The binder covered a largely helical surface of an RNA polymerase sigma-70 region 2 domain-containing protein from Actinoplanes, where a patch of tryptophan, leucine, glycine and cysteine was bordered by charged side chains.

Target sequence: MRISLRRPSLTRDAVPEVDFGSLMDRVSRGDREAFAVLYDQTSGPVRDRIQARLVHPHSTTTLVAAVYVEVWWLAGCYAGPPSGVTGWIHGIAERRLRDRRPQPPVPAASTERTIEVRELADLLGRAPEELTSYR

Starting minibinder, 78 residues: SELLKKLAEELVEAHKAGDEEAIEETLERIRESGISKIAVFAELNDLLWEARDAGDEELAEIVVQAILSYKAFVEENQ

Computed backbone of the complex, before any changes:
């Protein structure tokens, strides 16, 4: 008997059914729950990209926050296919890394209280400390 | 605010007309007004979805151009 009680190989079409194009439209209309889903599904690789490029890693959270605040404001301007959404977000991250000025090291507590981190925390409905928890 | 709505609409009209001088003048007036960029983006996004909800795809594209030009303006002045 070769019956395998395997989970099907999950594809985007199977589960979850959330479409990045639909998320972007909802975000552009001010839907904070859609924004939280988008953040949770995409921010890990974005954070890794930023972390790998910074000499002083306590700036990582502020740059991640700056990226996602920009995503919040510009979601309606995204003109590509749903499959291009993650590439678009990584493009924002790359621009901010390229344009970032060298700055003196800042304490981790200061990073938690930056305007960008506070704005992202408010948009997500989370405490700023949740955003600065590096894992 | 009434001033924010007026300025955002002027920016969109300047883009609709392709009037580069009016675009630059309106962007400068937005900056001089002291209105936060958060509020400006929120108003422009409201205009975007008002156009989309009305089925006016041409106006929606003009509002997208206004949003992008305002973002570029903000970045140049930081």
């Amino acid at each position: 008997m070769r019956i395998s009680l395997r989970r099907p190989s999950l594809t985007r079409d199977a589960v979850p059914e959330v479409d990045f194009g639909s998320l972007m439209d909802r975000v552009s209309r001010g839907d904070r729950e859609a924004f939280a889903v988008l953040y949770d599904q995409t921010s890990g690789p974005v954070r890794d990209r930023i972390q790998a490029r910074l000499v002083h890693p306590h700036s990582t959270t502020t740059l991640v926050a700056a990226v996602y605040v920009e995503v919040w404001w510009l979601a309606g301007c995204y003109a590509g296919p749903p499959s291009g959404v993650t590439g678009w977000i990584h493009g924002i991250a790359e621009r901010r890394l390229r344009d970032r000025r060298p700055q003196p090291p800042v304490p981790a507590a200061s990073t938690e209280r930056t305007i960008e981190v506070r704005e992202l925390a408010d948009l997500l409905g989370r405490a700023p400390e949740e955003l600065t928890s590096y894992r | 605010s009434e001033l924010l709505k007026k300025l955002a609409e002027e920016l969109v009209e300047a883009h609709k007309a392709g009037d580069e001088e009016a675009i630059e003048e309106t962007l400068e007036r937005i900056r001089e007004s002291g209105i936060s960029k958060i509020a400006v983006f929120a108003e422009l996004n409201d205009l975007l979805w008002e156009a989309r909800d009305a089925g006016d795809e041409e106006l929606a594209e003009i509002v997208v151009q206004a949003i992008l030009s305002y973002k570029a303006f903000v970045e140049e002045n930081q």

The binder's third helix lay against target Ser28, Arg29, Trp73, Gly76 and Glu119, and its fourth against Glu70, Leu74 and Cys77. All structures and binding outcomes were computational predictions, not measurements. Each variant was compared with the parent sequence, the best design up to that point, and every mutation was in the binder.

## Variant 1

Glutamine in place of both Phe41 and Leu48 was predicted to be severely damaging. Phe41 had rested on target Trp73 and Leu48 on target Gly76, and the variant could not be placed reliably. Polar amides probably suited this nonpolar patch poorly, although the two effects were not separated.

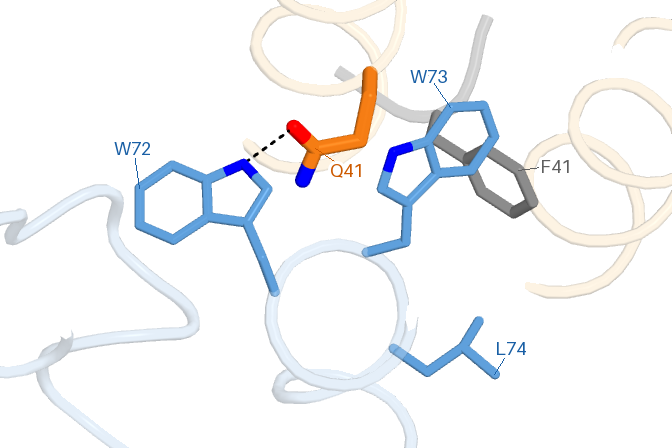
Glutamine (orange) in place of Phe41 (gray), with target Trp72, Trp73 and Leu74 in blue. The close-ups each come from a single predicted structure, whose polar contacts are dashed; a bond that most other predictions lack is treated as absent in the text.

## Variant 2

With threonine in place of Ile38, the design was predicted to bind far worse. Isoleucine had touched target Trp73 and Glu119, and no dependable arrangement emerged without it. In this parent sequence, the smaller, more polar threonine may have left too little packing against the indole ring.

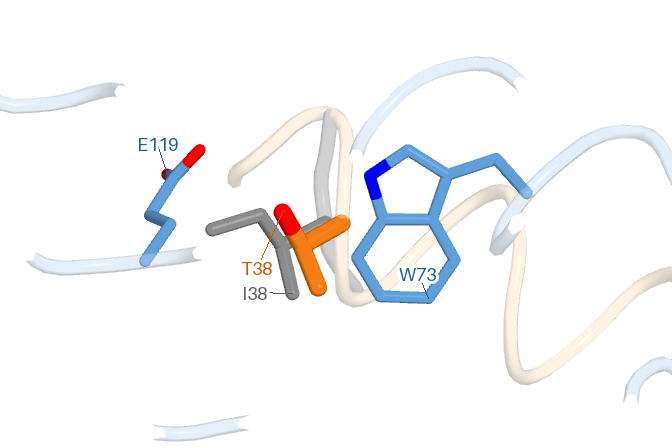
Threonine in place of Ile38, overlaid on the parent complex beside target Trp73 and Glu119.

## Variant 3

Aspartate in place of Asn45, with alanine in place of Ile67, was far inferior by the score. Asn45 had only grazed target Ser28 and Trp73, whereas Ile67 had packed against target Cys77. The variant's position was uncertain, but either a charge near the nonpolar patch or lost bulk could have been responsible.

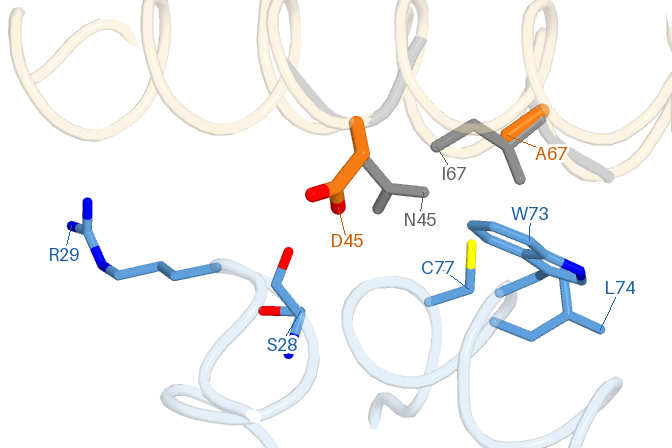
Aspartate in place of Asn45 and alanine in place of Ile67, overlaid on the parent complex near target Ser28, Trp73 and Cys77.

## Variant 4

Valine in place of Asn45 and glutamine in place of Trp49 were together predicted to be highly damaging. Trp49 had lain against target Ser28 and Arg29, offering a broad ring that glutamine lacks. Its loss was a plausible cause, but no reliable complex was obtained and valine may have contributed.

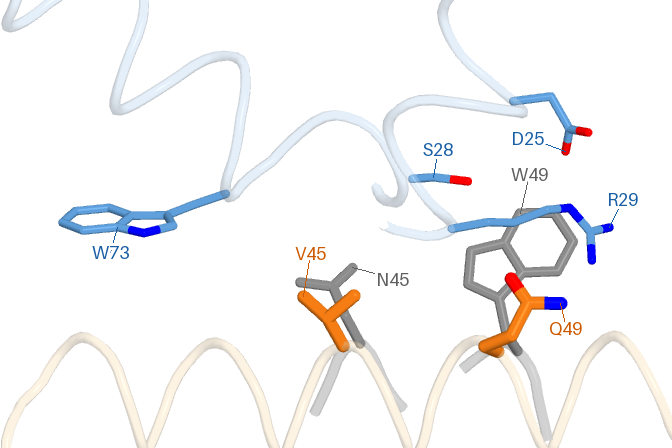
Valine in place of Asn45 and glutamine in place of Trp49, with target Asp25, Ser28, Arg29 and Trp73.

## Variant 5

Tyrosine in place of Ile67 made predicted binding much worse. Ile67 had met target Cys77 alongside binder Val64 and Leu68. The variant had no well-defined placement, suggesting that this aliphatic cluster could not accommodate a long aromatic side chain at position 67.

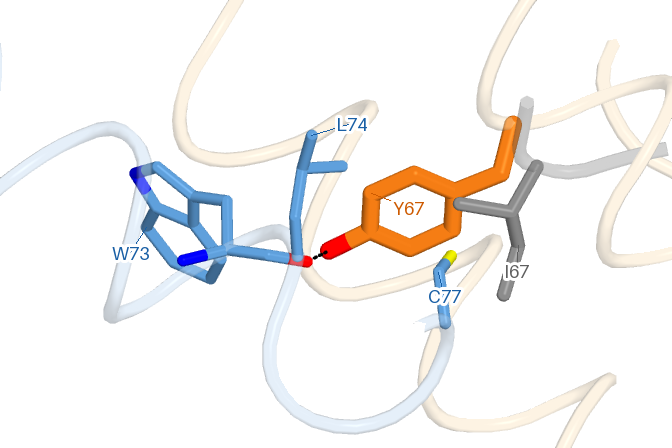
Tyrosine in place of Ile67, near target Trp73, Leu74 and Cys77.

## Variant 6

Combining histidine in place of Arg52 with tryptophan in place of Leu68 gave a design greatly inferior by the score. Arg52 had hydrogen-bonded to the backbone of target Gly76, and Leu68 had contacted target Cys77. Histidine may have been too short or tryptophan too bulky; the modelled complex was too uncertain to tell.

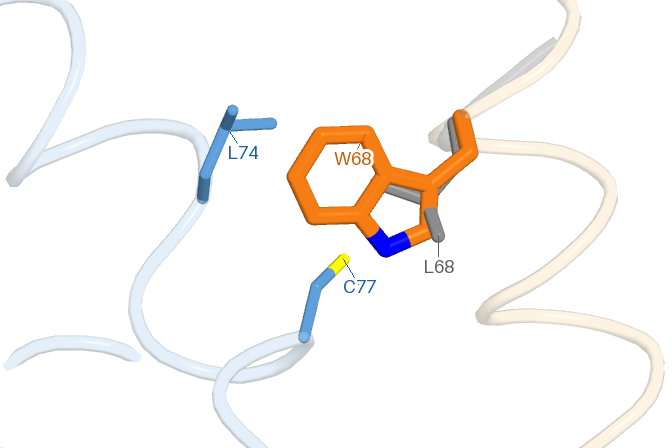
Tryptophan in place of Leu68, superimposed on the parent complex with target Leu74 and Cys77.

## Variant 7

The variant with tyrosine in place of Asn45 and glycine in place of Trp49 was predicted to bind far worse. No convincing binding mode was found. Glycine removed the ring that had covered target Ser28 and Arg29 and may have weakened the helix, while tyrosine could have crowded target Trp73.

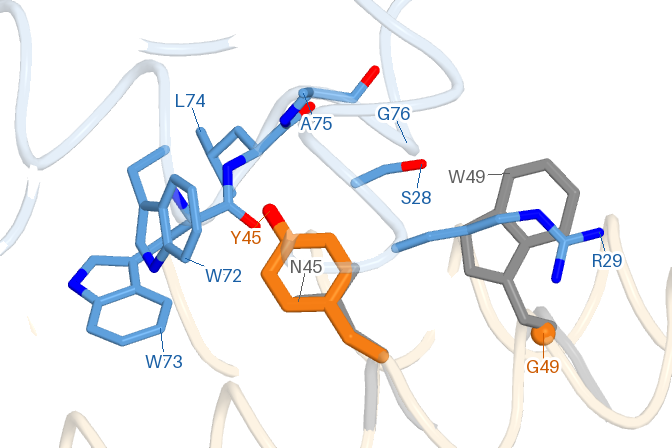
Tyrosine in place of Asn45 and glycine in place of Trp49, overlaid on the parent complex near target Ser28, Arg29 and Trp73.

## Variant 8

Leucine in place of Phe41, together with glutamine in place of Arg52, was predicted to be very damaging. The variant could not be positioned with confidence. Leucine lacked the aromatic face that had met target Trp73, and glutamine lacked arginine's reach toward target Gly76, so either might have mattered.

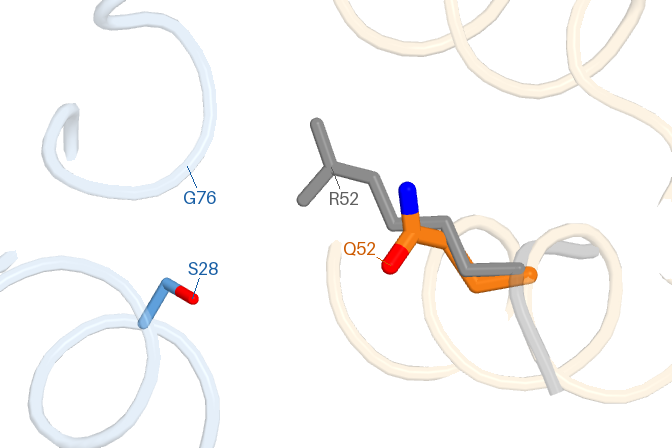
Glutamine in place of Arg52, superimposed on the parent complex with target Ser28 and Gly76.

## Variant 9

Phenylalanine in place of His15 was predicted to be advantageous and entered the parent sequence. Neither residue, on the first helix, made steady contact with the target. Elsewhere, binder Lys37 gained a salt bridge to target Glu119, and binder Ile38 lost its packing against target Trp73. Any benefit was presumably indirect, as the contacts offered no clear explanation.

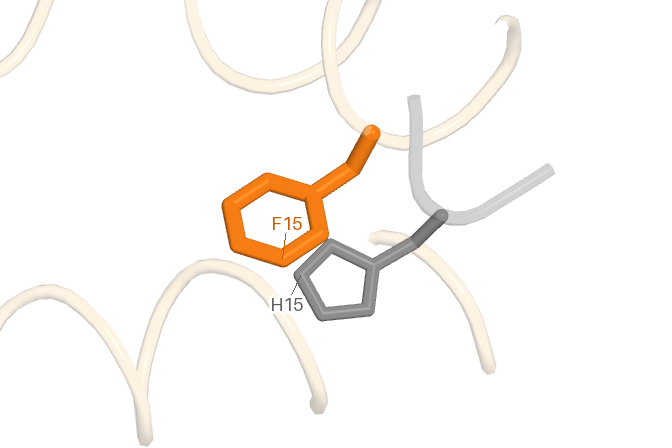
Phenylalanine in place of His15, with no target residue near enough to show.

## Variant 10

Serine in place of Ala54 was predicted to be tolerated, leaving the score essentially unchanged, and was not retained. This third-helix position made no persistent target contact with either side chain. Binder Lys71 gained a contact with target Trp73, without evident benefit.

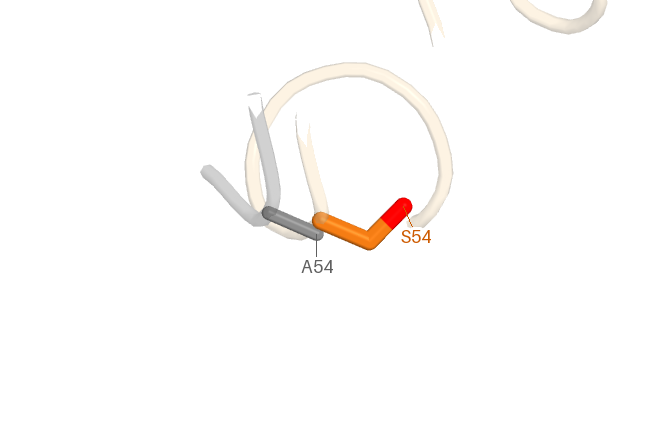
Serine in place of Ala54, with no target residue within drawing range.

## Variant 11

Aspartate in place of Glu75 was far superior by the score and was carried forward. On the fourth helix, Glu75 had formed a salt bridge with target Arg96 but also sat near the like charge of target Glu70. The shorter aspartate only brushed target Arg95 and Arg96, so relief of repulsion may have outweighed the lost bridge. Binder Lys71 also gained packing against target Trp73 and approached the like-charged Arg96, while binder Lys37 lost its bridge to target Glu119.

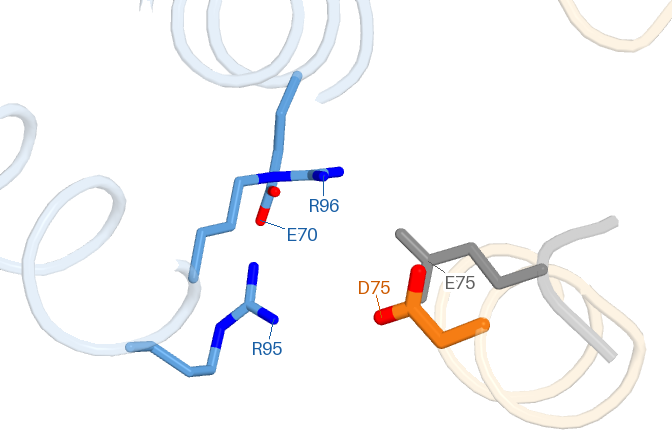
Aspartate in place of Glu75, with target Glu70, Arg95 and Arg96.

## Variant 12

Tyrosine in place of Lys37, paired with valine in place of Leu48, was predicted to be strongly damaging. In the parent sequence, Lys37 had leaned on target Trp73 and Leu48 on target Gly76. No trustworthy complex emerged; valine may have fallen short of the glycine, or tyrosine may have fitted poorly beside the indole.

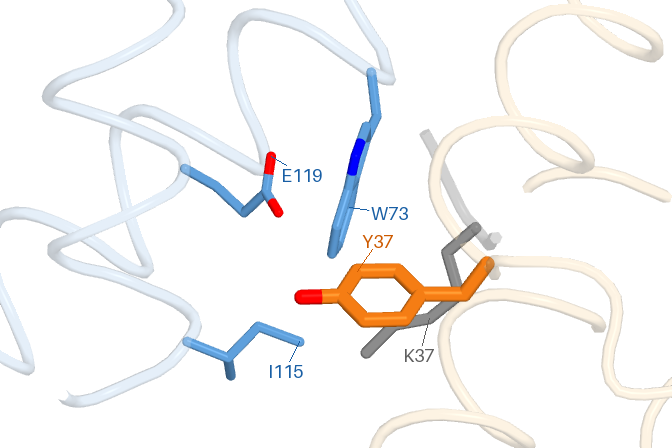
Tyrosine in place of Lys37, near target Trp73, Ile115 and Glu119.

## Variant 13

With lysine in place of Val64, the design was predicted to bind worse. Lysine still contacted target Cys77, as valine had. The penalty may therefore have come from putting a flexible, charged side chain into a nonpolar cluster.

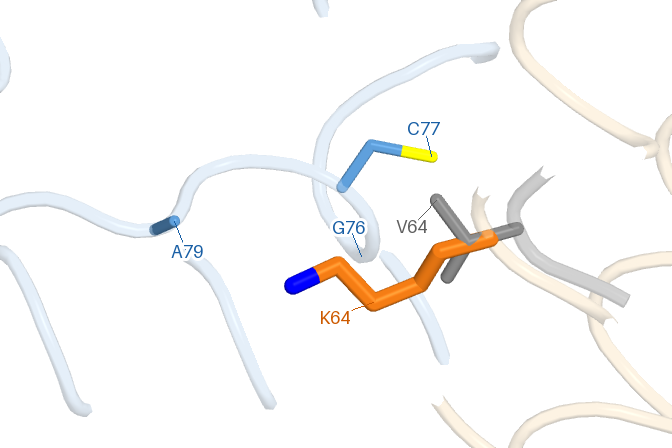
Lysine in place of Val64, with target Gly76, Cys77 and Ala79.

## Variant 14

Valine in place of Leu48 and glutamate in place of Lys71 were jointly far inferior by the score. Valine lost the contact with target Gly76. Glutamate kept target Leu74 and formed a salt bridge with target Arg95, but gave up packing against target Glu70 and Trp73 and turned the Glu70 salt bridge into a like-charge pairing. Either mutation could have accounted for the decline.

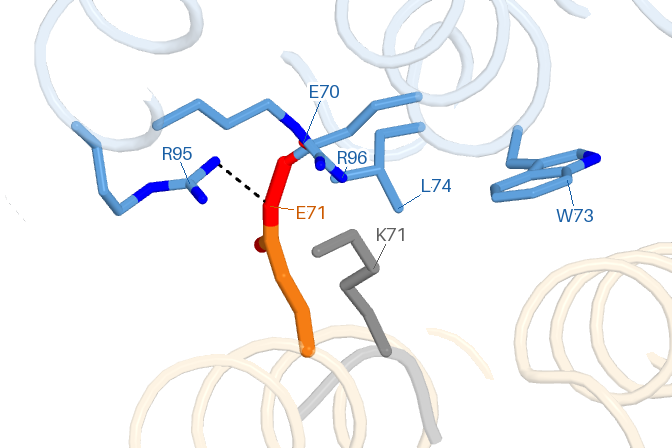
Glutamate in place of Lys71, among target Glu70, Trp73, Leu74, Arg95 and Arg96.

## Variant 15

Glutamine in place of Asn45 was predicted to be damaging. In this parent sequence, Asn45 hydrogen-bonded to the backbone of target Trp73. Glutamine bonded to the backbones of both target Trp72 and Trp73 and packed against the latter. The added contacts did not explain the result, although fitting a longer side chain may have carried a cost.

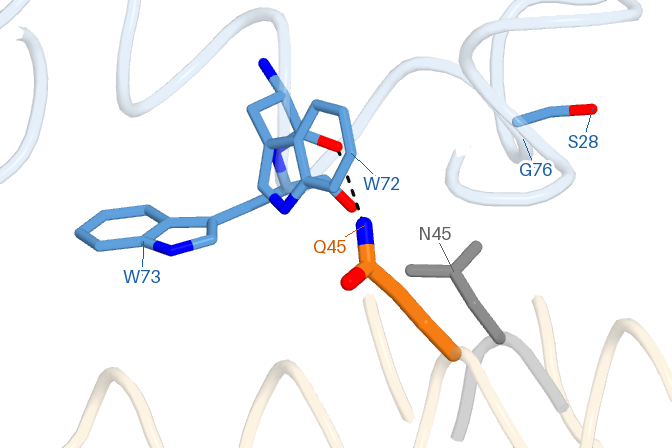
Glutamine in place of Asn45, with target Ser28, Trp72, Trp73 and Gly76.

## Variant 16

The variant with threonine in place of Ile38 and histidine in place of Lys71 was predicted to bind better and became the parent sequence. Threonine exchanged packing against target Glu119 for a hydrogen bond to target Trp73. Histidine kept contact with target Glu70, Trp73 and Leu74, replaced the Glu70 salt bridge with a hydrogen bond, and removed a like charge near target Arg95 and Arg96.

Neither mutation could be credited alone. The same threonine had been very damaging in variant 2, so the intervening mutations or the accompanying histidine probably altered or offset its effect.

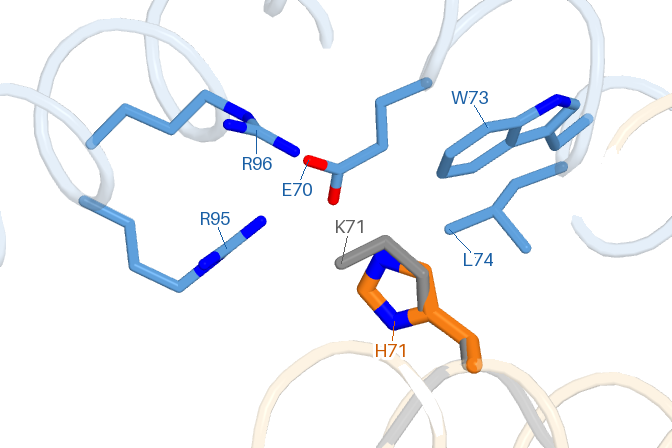
Histidine in place of Lys71, among target Glu70, Trp73, Leu74, Arg95 and Arg96.

## Variant 17

Aspartate in place of Thr38 was about equivalent by the score and was not adopted. It preserved the hydrogen bond to target Trp73, which may explain why it was tolerated despite lying near the like charge of target Glu119. Binder His71 lost its hydrogen bond to target Glu70 with little apparent net cost.

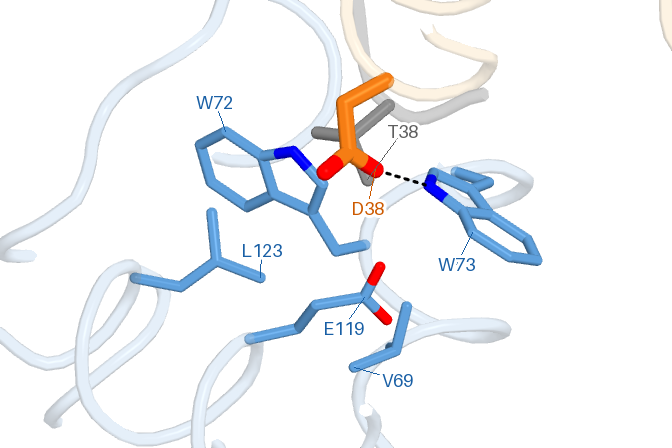
Aspartate in place of Thr38, near target Trp72, Trp73 and Glu119.

## Variant 18

Glutamine in place of Phe41, with valine in place of Leu68, made predicted binding far worse. Glutamine touched and hydrogen-bonded to target Trp73, and valine still reached target Cys77. However, Trp73 lost its packing with binder Lys37 and its hydrogen bonds with binder Thr38 and Asn45. New packing of Thr38 against it and a salt bridge from binder Asp75 to target Arg96 did not compensate. Phe41 may have organized the surrounding contacts, although its role was not isolated.

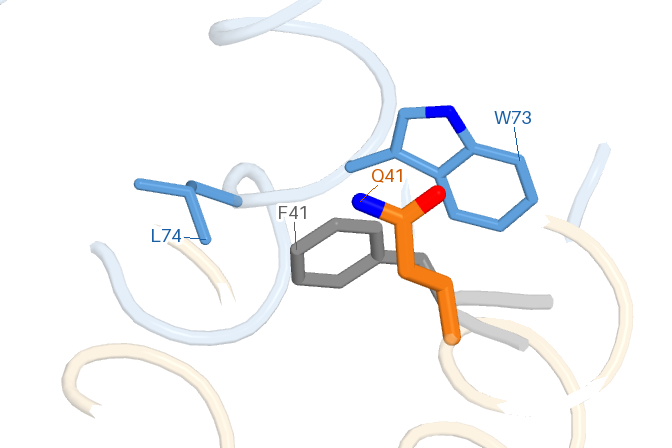
Glutamine in place of Phe41, with target Trp73 and Leu74.

## Final design and target preferences

The best design was variant 16, which had a confidently modelled interface and was predicted to bind far better than the start. It carried phenylalanine in place of His15, threonine in place of Ile38, histidine in place of Lys71 and aspartate in place of Glu75.

Final sequence: SELLKKLAEELVEAFKAGDEEAIEETLERIRESGISKTAVFAELNDLLWEARDAGDEELAEIVVQAILSYHAFVDENQ

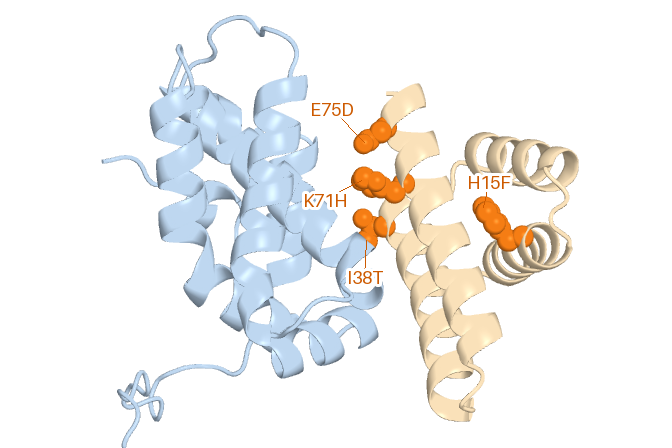
The final complex, with the target pale blue, the binder pale orange and side chains that differ from the start as orange spheres.

The predictions favored surrounding target Trp73 with packing from binder Phe41 and Lys37, a small hydrogen-bonding residue at 38 (in the final background), and asparagine rather than glutamine at 45. Further along that helix, the favored design kept Leu48 and Arg52 against target Gly76, Trp49 across target Asp25, Ser28 and Arg29, and Asp53 paired with Arg29. Support for positions 37, 41, 48, 49, 52 and 68 came only from paired mutations, and position 53 was never varied.

On the fourth helix, the predictions favored aliphatic Val64, Ile67 and Leu68 around target Cys77, histidine at 71 beside target Glu70, and the shorter acid at 75, which finally formed a salt bridge with target Arg95. Phenylalanine at 15 helped from outside the interface. The predictions argued against lysine at 64, tyrosine at 67, acidic side chains close to target Glu70, and combinations that shrank the nonpolar residues at 41, 48 or 49.